User: A lone cysteine sits among the nonpolar side chains of this site, on a helix-turn-helix domain-containing protein from Atopobiaceae.

Target: MAADQAGSRTDNGHRGESPAVPRNEEDLERIARICAAGADGDLWMDTRSVELYLGISRRTLYRLVKNGAIPVSRVGRRIRVSKRALDAAVAAGLVW

Starting 66-residue minibinder: SPPPSPEEAARIYAELQPEFQRILEADDDRLLTDFIQENRGVLPDSHLADFVLRYIAYRRRRRARQ

The predicted pose of the binder on its target:
């Protein structure tokens, strides 16, 4: 009987959802671009940039897109999000 | 509140260097991300971007020695 010594009382109801953190150098470069975006210019963000910017999981992002809470544009199979439009939506209380 | 003047921003940027040095040495992206979030609205975005770029450069130098 190879019983799992630590897991007998663990509640494992949560799976696969965690807030976005940078995982590689490309993510850090995304964060730098988000930080450098000025008030006078827009930034078109891919979905990963939005995850990092808002600190949300990929699952949460797609839920918000599906519900219409996040304004998106589609370019082929890709989603693009204007930072300016996103900031306006957040300010209006339409996200969360 | 109004954005910091360039002089105030430079002062805050300088004050944060010891903490940032510890983050560089920790090489921990979560600590970097927390540091950036904590200082949003306090520093101009250009200074925050500078911290991120310095973090990347430092990591590259460290990993190139491996």
């Amino acid at each position: 009987m190879a019983a799992d010594q630590a897991g007998s009382r663990t509640d494992n109801g949560h799976r696969g959802e965690s807030p976005a953190v940078p995982r590689n150098e490309e993510d850090l470069e995304r964060i730098a671009r988000i930080c450098a975006a000025g008030a006078d210019g827009d930034l078109w963000m891919d979905t990963r940039s939005v995850e990092l910017y808002l600190g949300i999981s990929r699952r949460t992002l797609y839920r918000l897109v599906k519900n219409g809470a996040i304004p998106v544009s589609r370019v082929g199979r890709r989603i693009r999000v204007s930072k300016r439009a996103l900031d306006a939506a957040v300010a209006a209380g339409l996200v969360w | 509140s109004p954005p910091p003047s360039p002089e105030e921003a430079a002062r805050i940027y300088a004050e944060l260097q010891p903490e940032f040095q510890r983050i560089l040495e920790a090489d921990d992206d979560r600590l970097l991300t927390d540091f950036i979030q904590e200082n949003r609205g306090v520093l101009p975005d250009s200074h925050l971007a500078d911290f991120v770029l310095r973090y990347i450069a430092y990591r590259r130098r460290r990993r190139a020695r491996q």

How do they meet?

Reply: The structures and binding effects here are all predicted, not measured. Binder helix 3 lies along the target helix running from Glu25 to Ala36, which includes that cysteine, Cys35. Binder helix 2 rests against target Pro22 and Leu28. Each trial changes the running best binder and is compared with it.

User: How's binding affected by R30K?

Reply: It isn't, really, in the prediction, so the starting design stays. Arginine and lysine are both positive, and either only grazes target Val21 from helix 2.

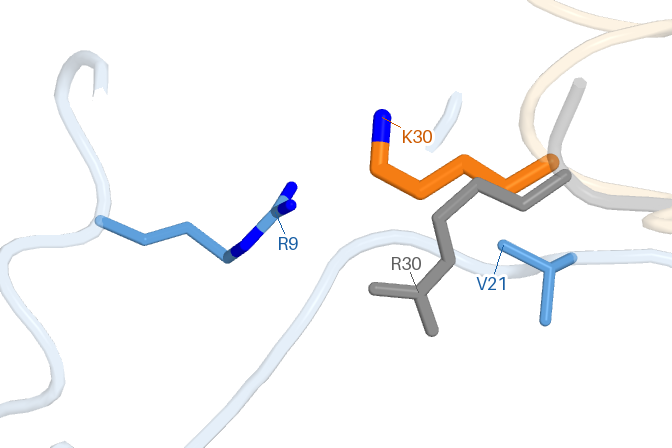
R30K near target Arg9 and Val21, with the old side chain gray, the new one orange and target residues blue. These views use one predicted model apiece and draw its polar contacts as dashes; a bond that most other predictions lack is treated as absent in the text.

User: Does R40A make the association less stable?

Reply: No, computed stability is about the same, and the substitution is not kept. Binder Arg40, in a loop, only brushes target Cys35 and Tyr53, so alanine may have little to lose.

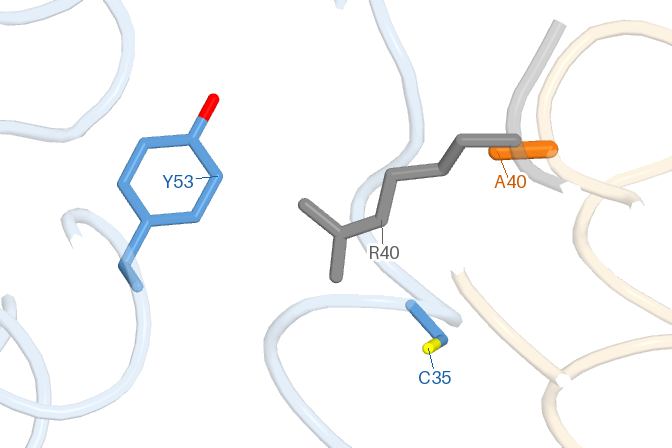
R40A with target Cys35 and Tyr53.

User: Tell me whether T33M affects binding.

Reply: It seems to: predicted binding improves, giving a new running best. On helix 2, threonine meets target Pro22, while methionine also reaches Ile31. A longer, nonpolar side chain probably suits this greasy patch. Binder Asp45 also gains a hydrogen bond to the backbone of target Ala39.

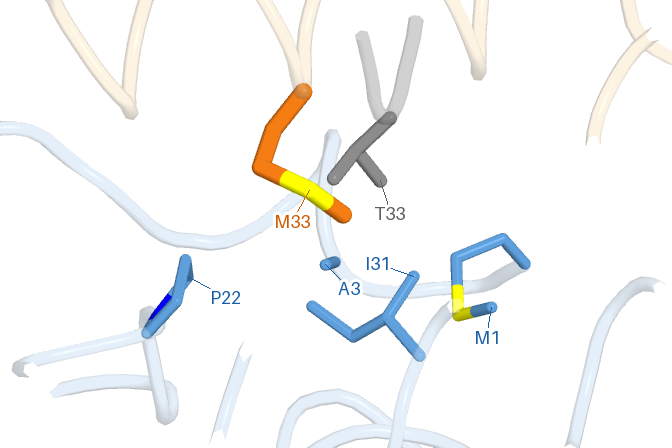
T33M with target Pro22 and Ile31, plus Met1 and Ala3.

User: Is binding gained or reduced with R60K?

Reply: Greatly reduced, by prediction. Binder Arg60, on helix 3, forms salt bridges with target Glu25 and Glu29; with lysine, the binder has no reliable placement. Charge alone seems insufficient, perhaps because arginine's broad tip spans two carboxylates better.

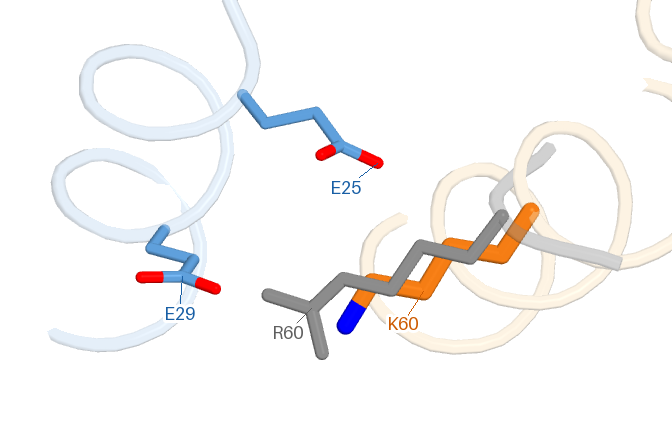
R60K with target Glu25 and Glu29.

User: Is L53V/R60T likely to hurt the interaction?

Reply: Yes, it is expected to hurt badly. Binder Leu53 normally lies against target Ala32, and threonine cannot replace the arginine's salt bridges. Both new residues are shorter and less suited to a helix. No dependable complex emerges, and their effects can't be separated.

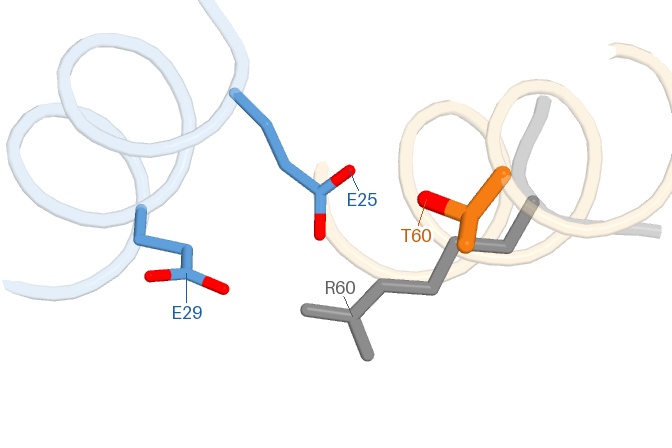
R60T by target Glu25 and Glu29, with the variant laid onto the earlier pose.

User: Assume I36Q/R60M is introduced. Is binding predicted to drop?

Reply: Yes, steeply, leaving the bound arrangement uncertain. Glutamine puts a polar group on helix 2 where isoleucine skims target Cys35. Methionine is long but offers the two target glutamates no charge, a plausible source of the loss.

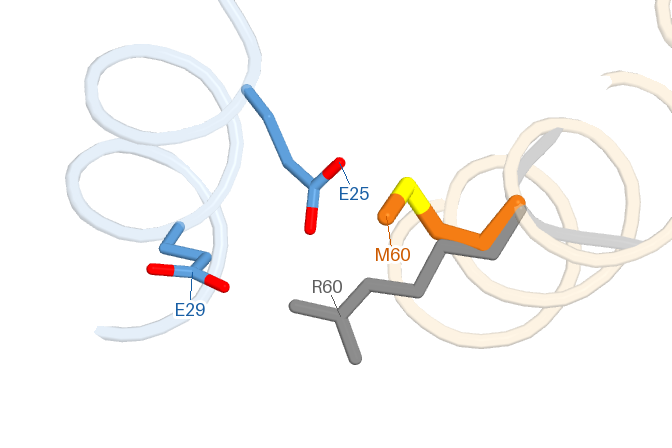
R60M by target Glu25 and Glu29, with the variant overlaid on the earlier pose.

User: How's binding affected by L48Q/R59A?

Reply: Very negatively, as modelled, with no convincing placement. On binder helix 3, Leu48 only grazes target Cys35, and Arg59 only grazes target Leu28. Such light contacts don't explain so large a drop.

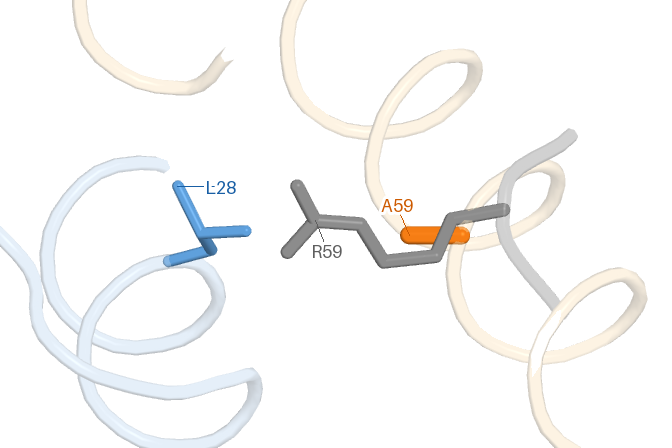
R59A by target Leu28, with the variant laid onto the earlier pose.

User: Does D34E/R60Q make the association less stable?

Reply: Yes, it is predicted to be less stable, and its geometry is unclear. Binder Asp34, on helix 2, has no lasting target contact, so suspicion falls on position 60, where neutral glutamine cannot form salt bridges.

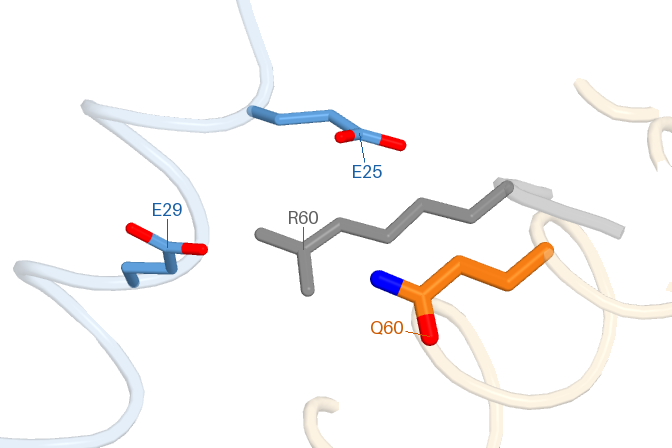
R60Q with target Glu25 and Glu29.

User: Tell me whether D45G affects binding.

Reply: It seems to: modelled binding improves greatly, and D45G joins T33M in the running best. On helix 3, aspartate touches target Gly38 and hydrogen-bonds to the Ala39 backbone, whereas glycine just brushes target Cys35 and Ala36. However, binder Arg40 now bonds to the backbone of target Tyr53, and binder Ala49 meets target Ala32, although binder Asp29 leaves target Leu28. Removing the side chain may let the binder settle more favorably.

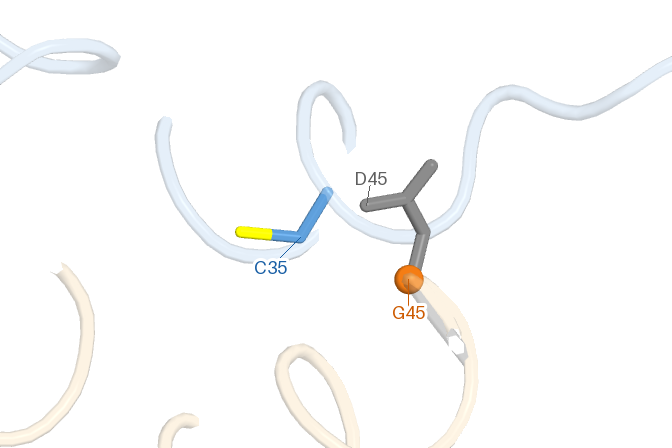
D45G near target Cys35, with the old binder laid onto the new pose.

User: Is binding gained or reduced with L53Y/R60Y?

Reply: Reduced, in the prediction. Binder Tyr53 keeps leucine's contact with target Ala32, but binder Tyr60 loses both salt bridges and finds no steady partner, which is the likelier cause.

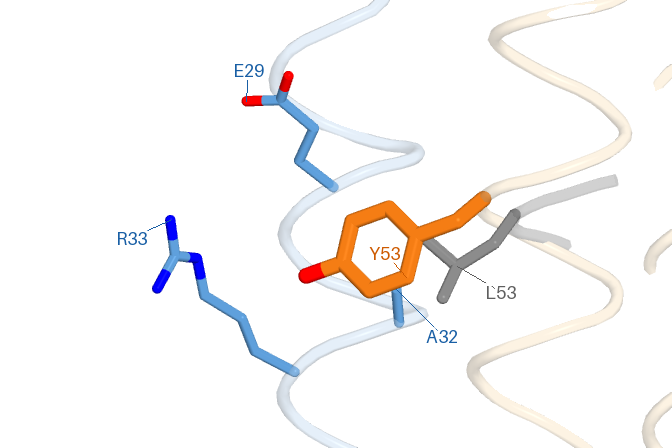
L53Y with target Glu29, Ala32 and Arg33.

User: Is Q37G/L48R likely to hurt the interaction?

Reply: No, it is actually expected to help, and both substitutions are carried forward. Glycine on helix 2 gives up glutamine's faint contacts with target Tyr53, Leu54 and Gly55. Binder Arg48 rests on target Cys35 as leucine does, presumably through its nonpolar stem, while binder Arg40 stops packing against target Tyr53. These contacts leave the gain unexplained.

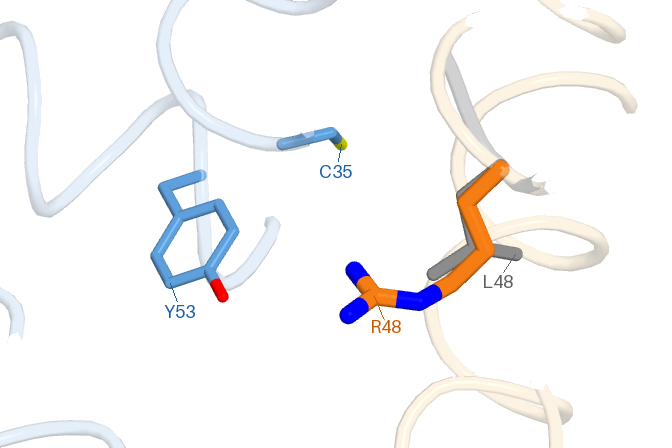
L48R with target Cys35 and Tyr53.

User: Assume R40F/A49S is introduced. Is binding predicted to drop?

Reply: Yes, it's predicted to drop. Phenylalanine only skims target Cys35, losing arginine's bond to the target Tyr53 backbone and its contact with Leu54. Serine on helix 3 trades target Ala32 for Cys35, bringing a hydroxyl to a nonpolar surface. Binder Met33 also loses target Leu52. New contacts from binder Arg48 and Val52 apparently don't compensate.

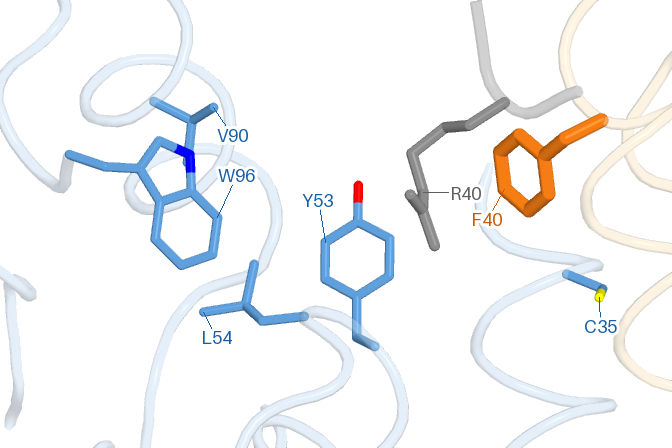
R40F with target Cys35, Tyr53, Leu54, Val90 and Trp96.

User: How's binding affected by G41S?

Reply: Hardly at all, as computed, so the running best stands. Neither residue at this loop position makes lasting contact with the target.

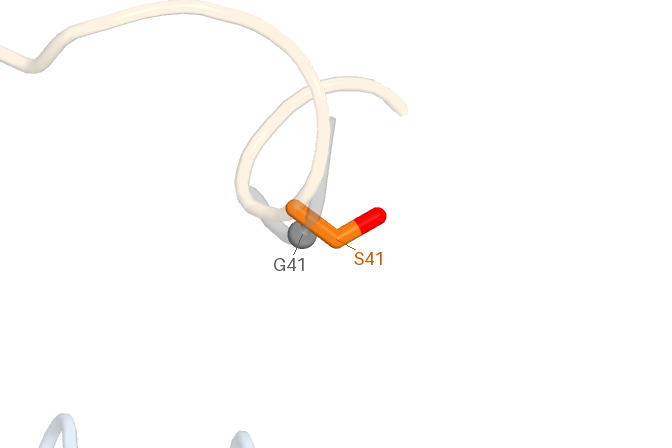
G41S, with no target residue close enough to draw.

User: Does D34R/I36L make the association less stable?

Reply: No, the predicted association becomes more stable, and both helix 2 substitutions are kept. Position 34 reverses charge but still has no steady target contact. Leucine brushes target Ile31 where isoleucine brushes Cys35, and binder Arg30 now sits against target Val21. The helix may shift subtly, but neither substitution can be credited alone.

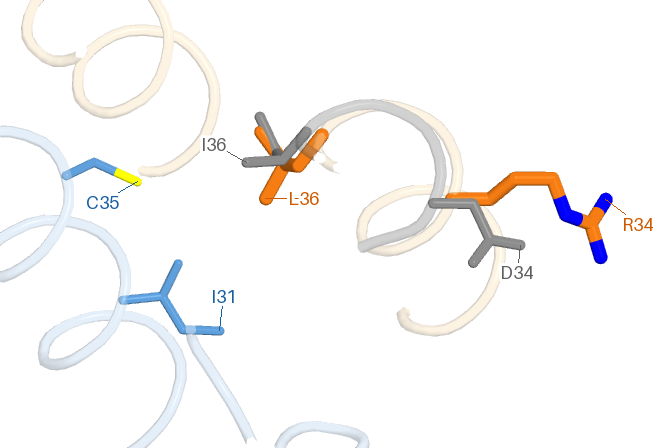
D34R/I36L with target Ile31 and Cys35.

User: Tell me whether R30F/L32M affects binding.

Reply: It seems to: computed binding weakens sharply. Phenylalanine replaces arginine's packing against target Val21 with glancing touches on Pro19 and Val21. Methionine loses leucine's light contact with target Leu28. Together they may unseat this end of helix 2.

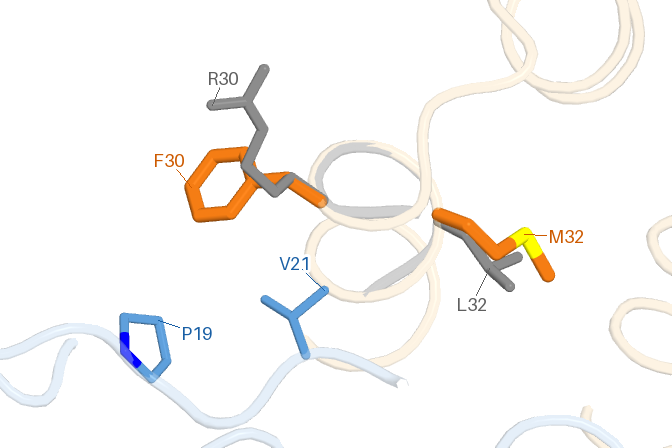
R30F/L32M near target Pro19 and Val21, with the old binder laid onto the new pose.

User: Is binding gained or reduced with M33L/R60L?

Reply: Much reduced, by prediction, with no trustworthy bound arrangement. Binder Met33 spans target Pro22, Ile31 and Leu52, which branched leucine may not manage, and leucine at 60 cannot pair with the glutamates. The latter could be enough by itself.

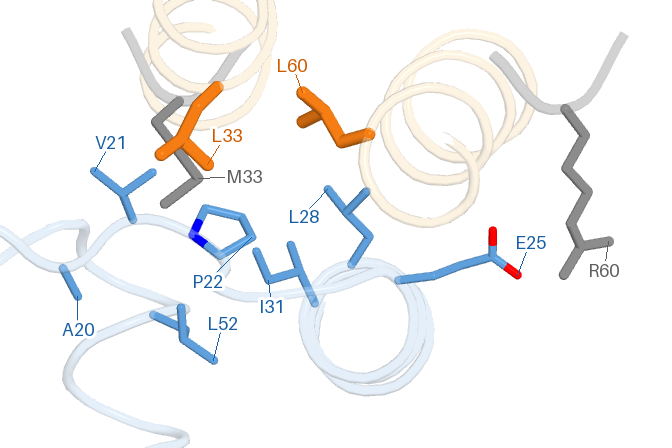
M33L/R60L near target Pro22, Glu25, Ile31 and Leu52, with the variant overlaid on the earlier pose.

User: Which design is best overall?

Reply: The one carrying T33M/D34R/I36L/Q37G/D45G/L48R. It is predicted to bind far better than the start, with a confidently modelled interface.

Its sequence: SPPPSPEEAARIYAELQPEFQRILEADDDRLLMRFLGENRGVLPGSHRADFVLRYIAYRRRRRARQ

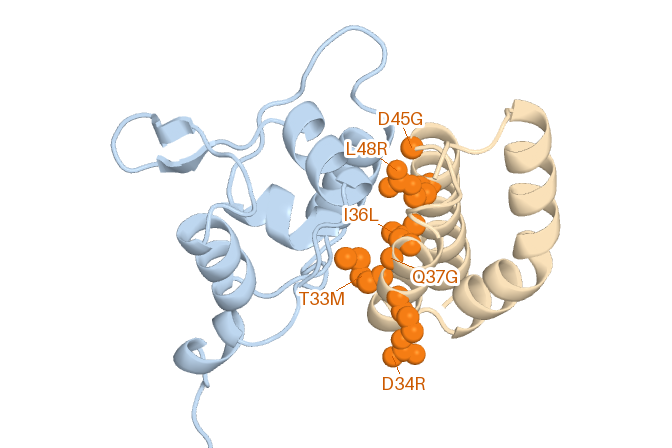
The final complex, with the target pale blue, the binder pale orange and side chains that differ from the start as orange spheres.

User: What does this target want from a binder?

Reply: The predictions favor arginine at binder position 60, bridging target Glu25 and Glu29. Every variant replacing it fares worse, even with lysine, though only that replacement is tested alone. Along helix 3, they favor a largely nonpolar face: binder Ala49, Val52, Leu53, Tyr55 and Ile56 cover the target around Leu28, Ala32 and Ala36, with binder Arg48 against target Cys35.

They also favor long, flexible methionine at 33 for the target's Pro22, Ile31 and Leu52 patch, and glycine over aspartate at 45, even at the cost of a hydrogen bond. Binder Arg30 against target Val21 and binder Arg40 at the target Tyr53 backbone look worth keeping in the final arrangement, although both tolerate a substitution in the starting design. Phenylalanine at either position, and the pair L48Q/R59A, appear best avoided, with the caution that this evidence comes from paired substitutions.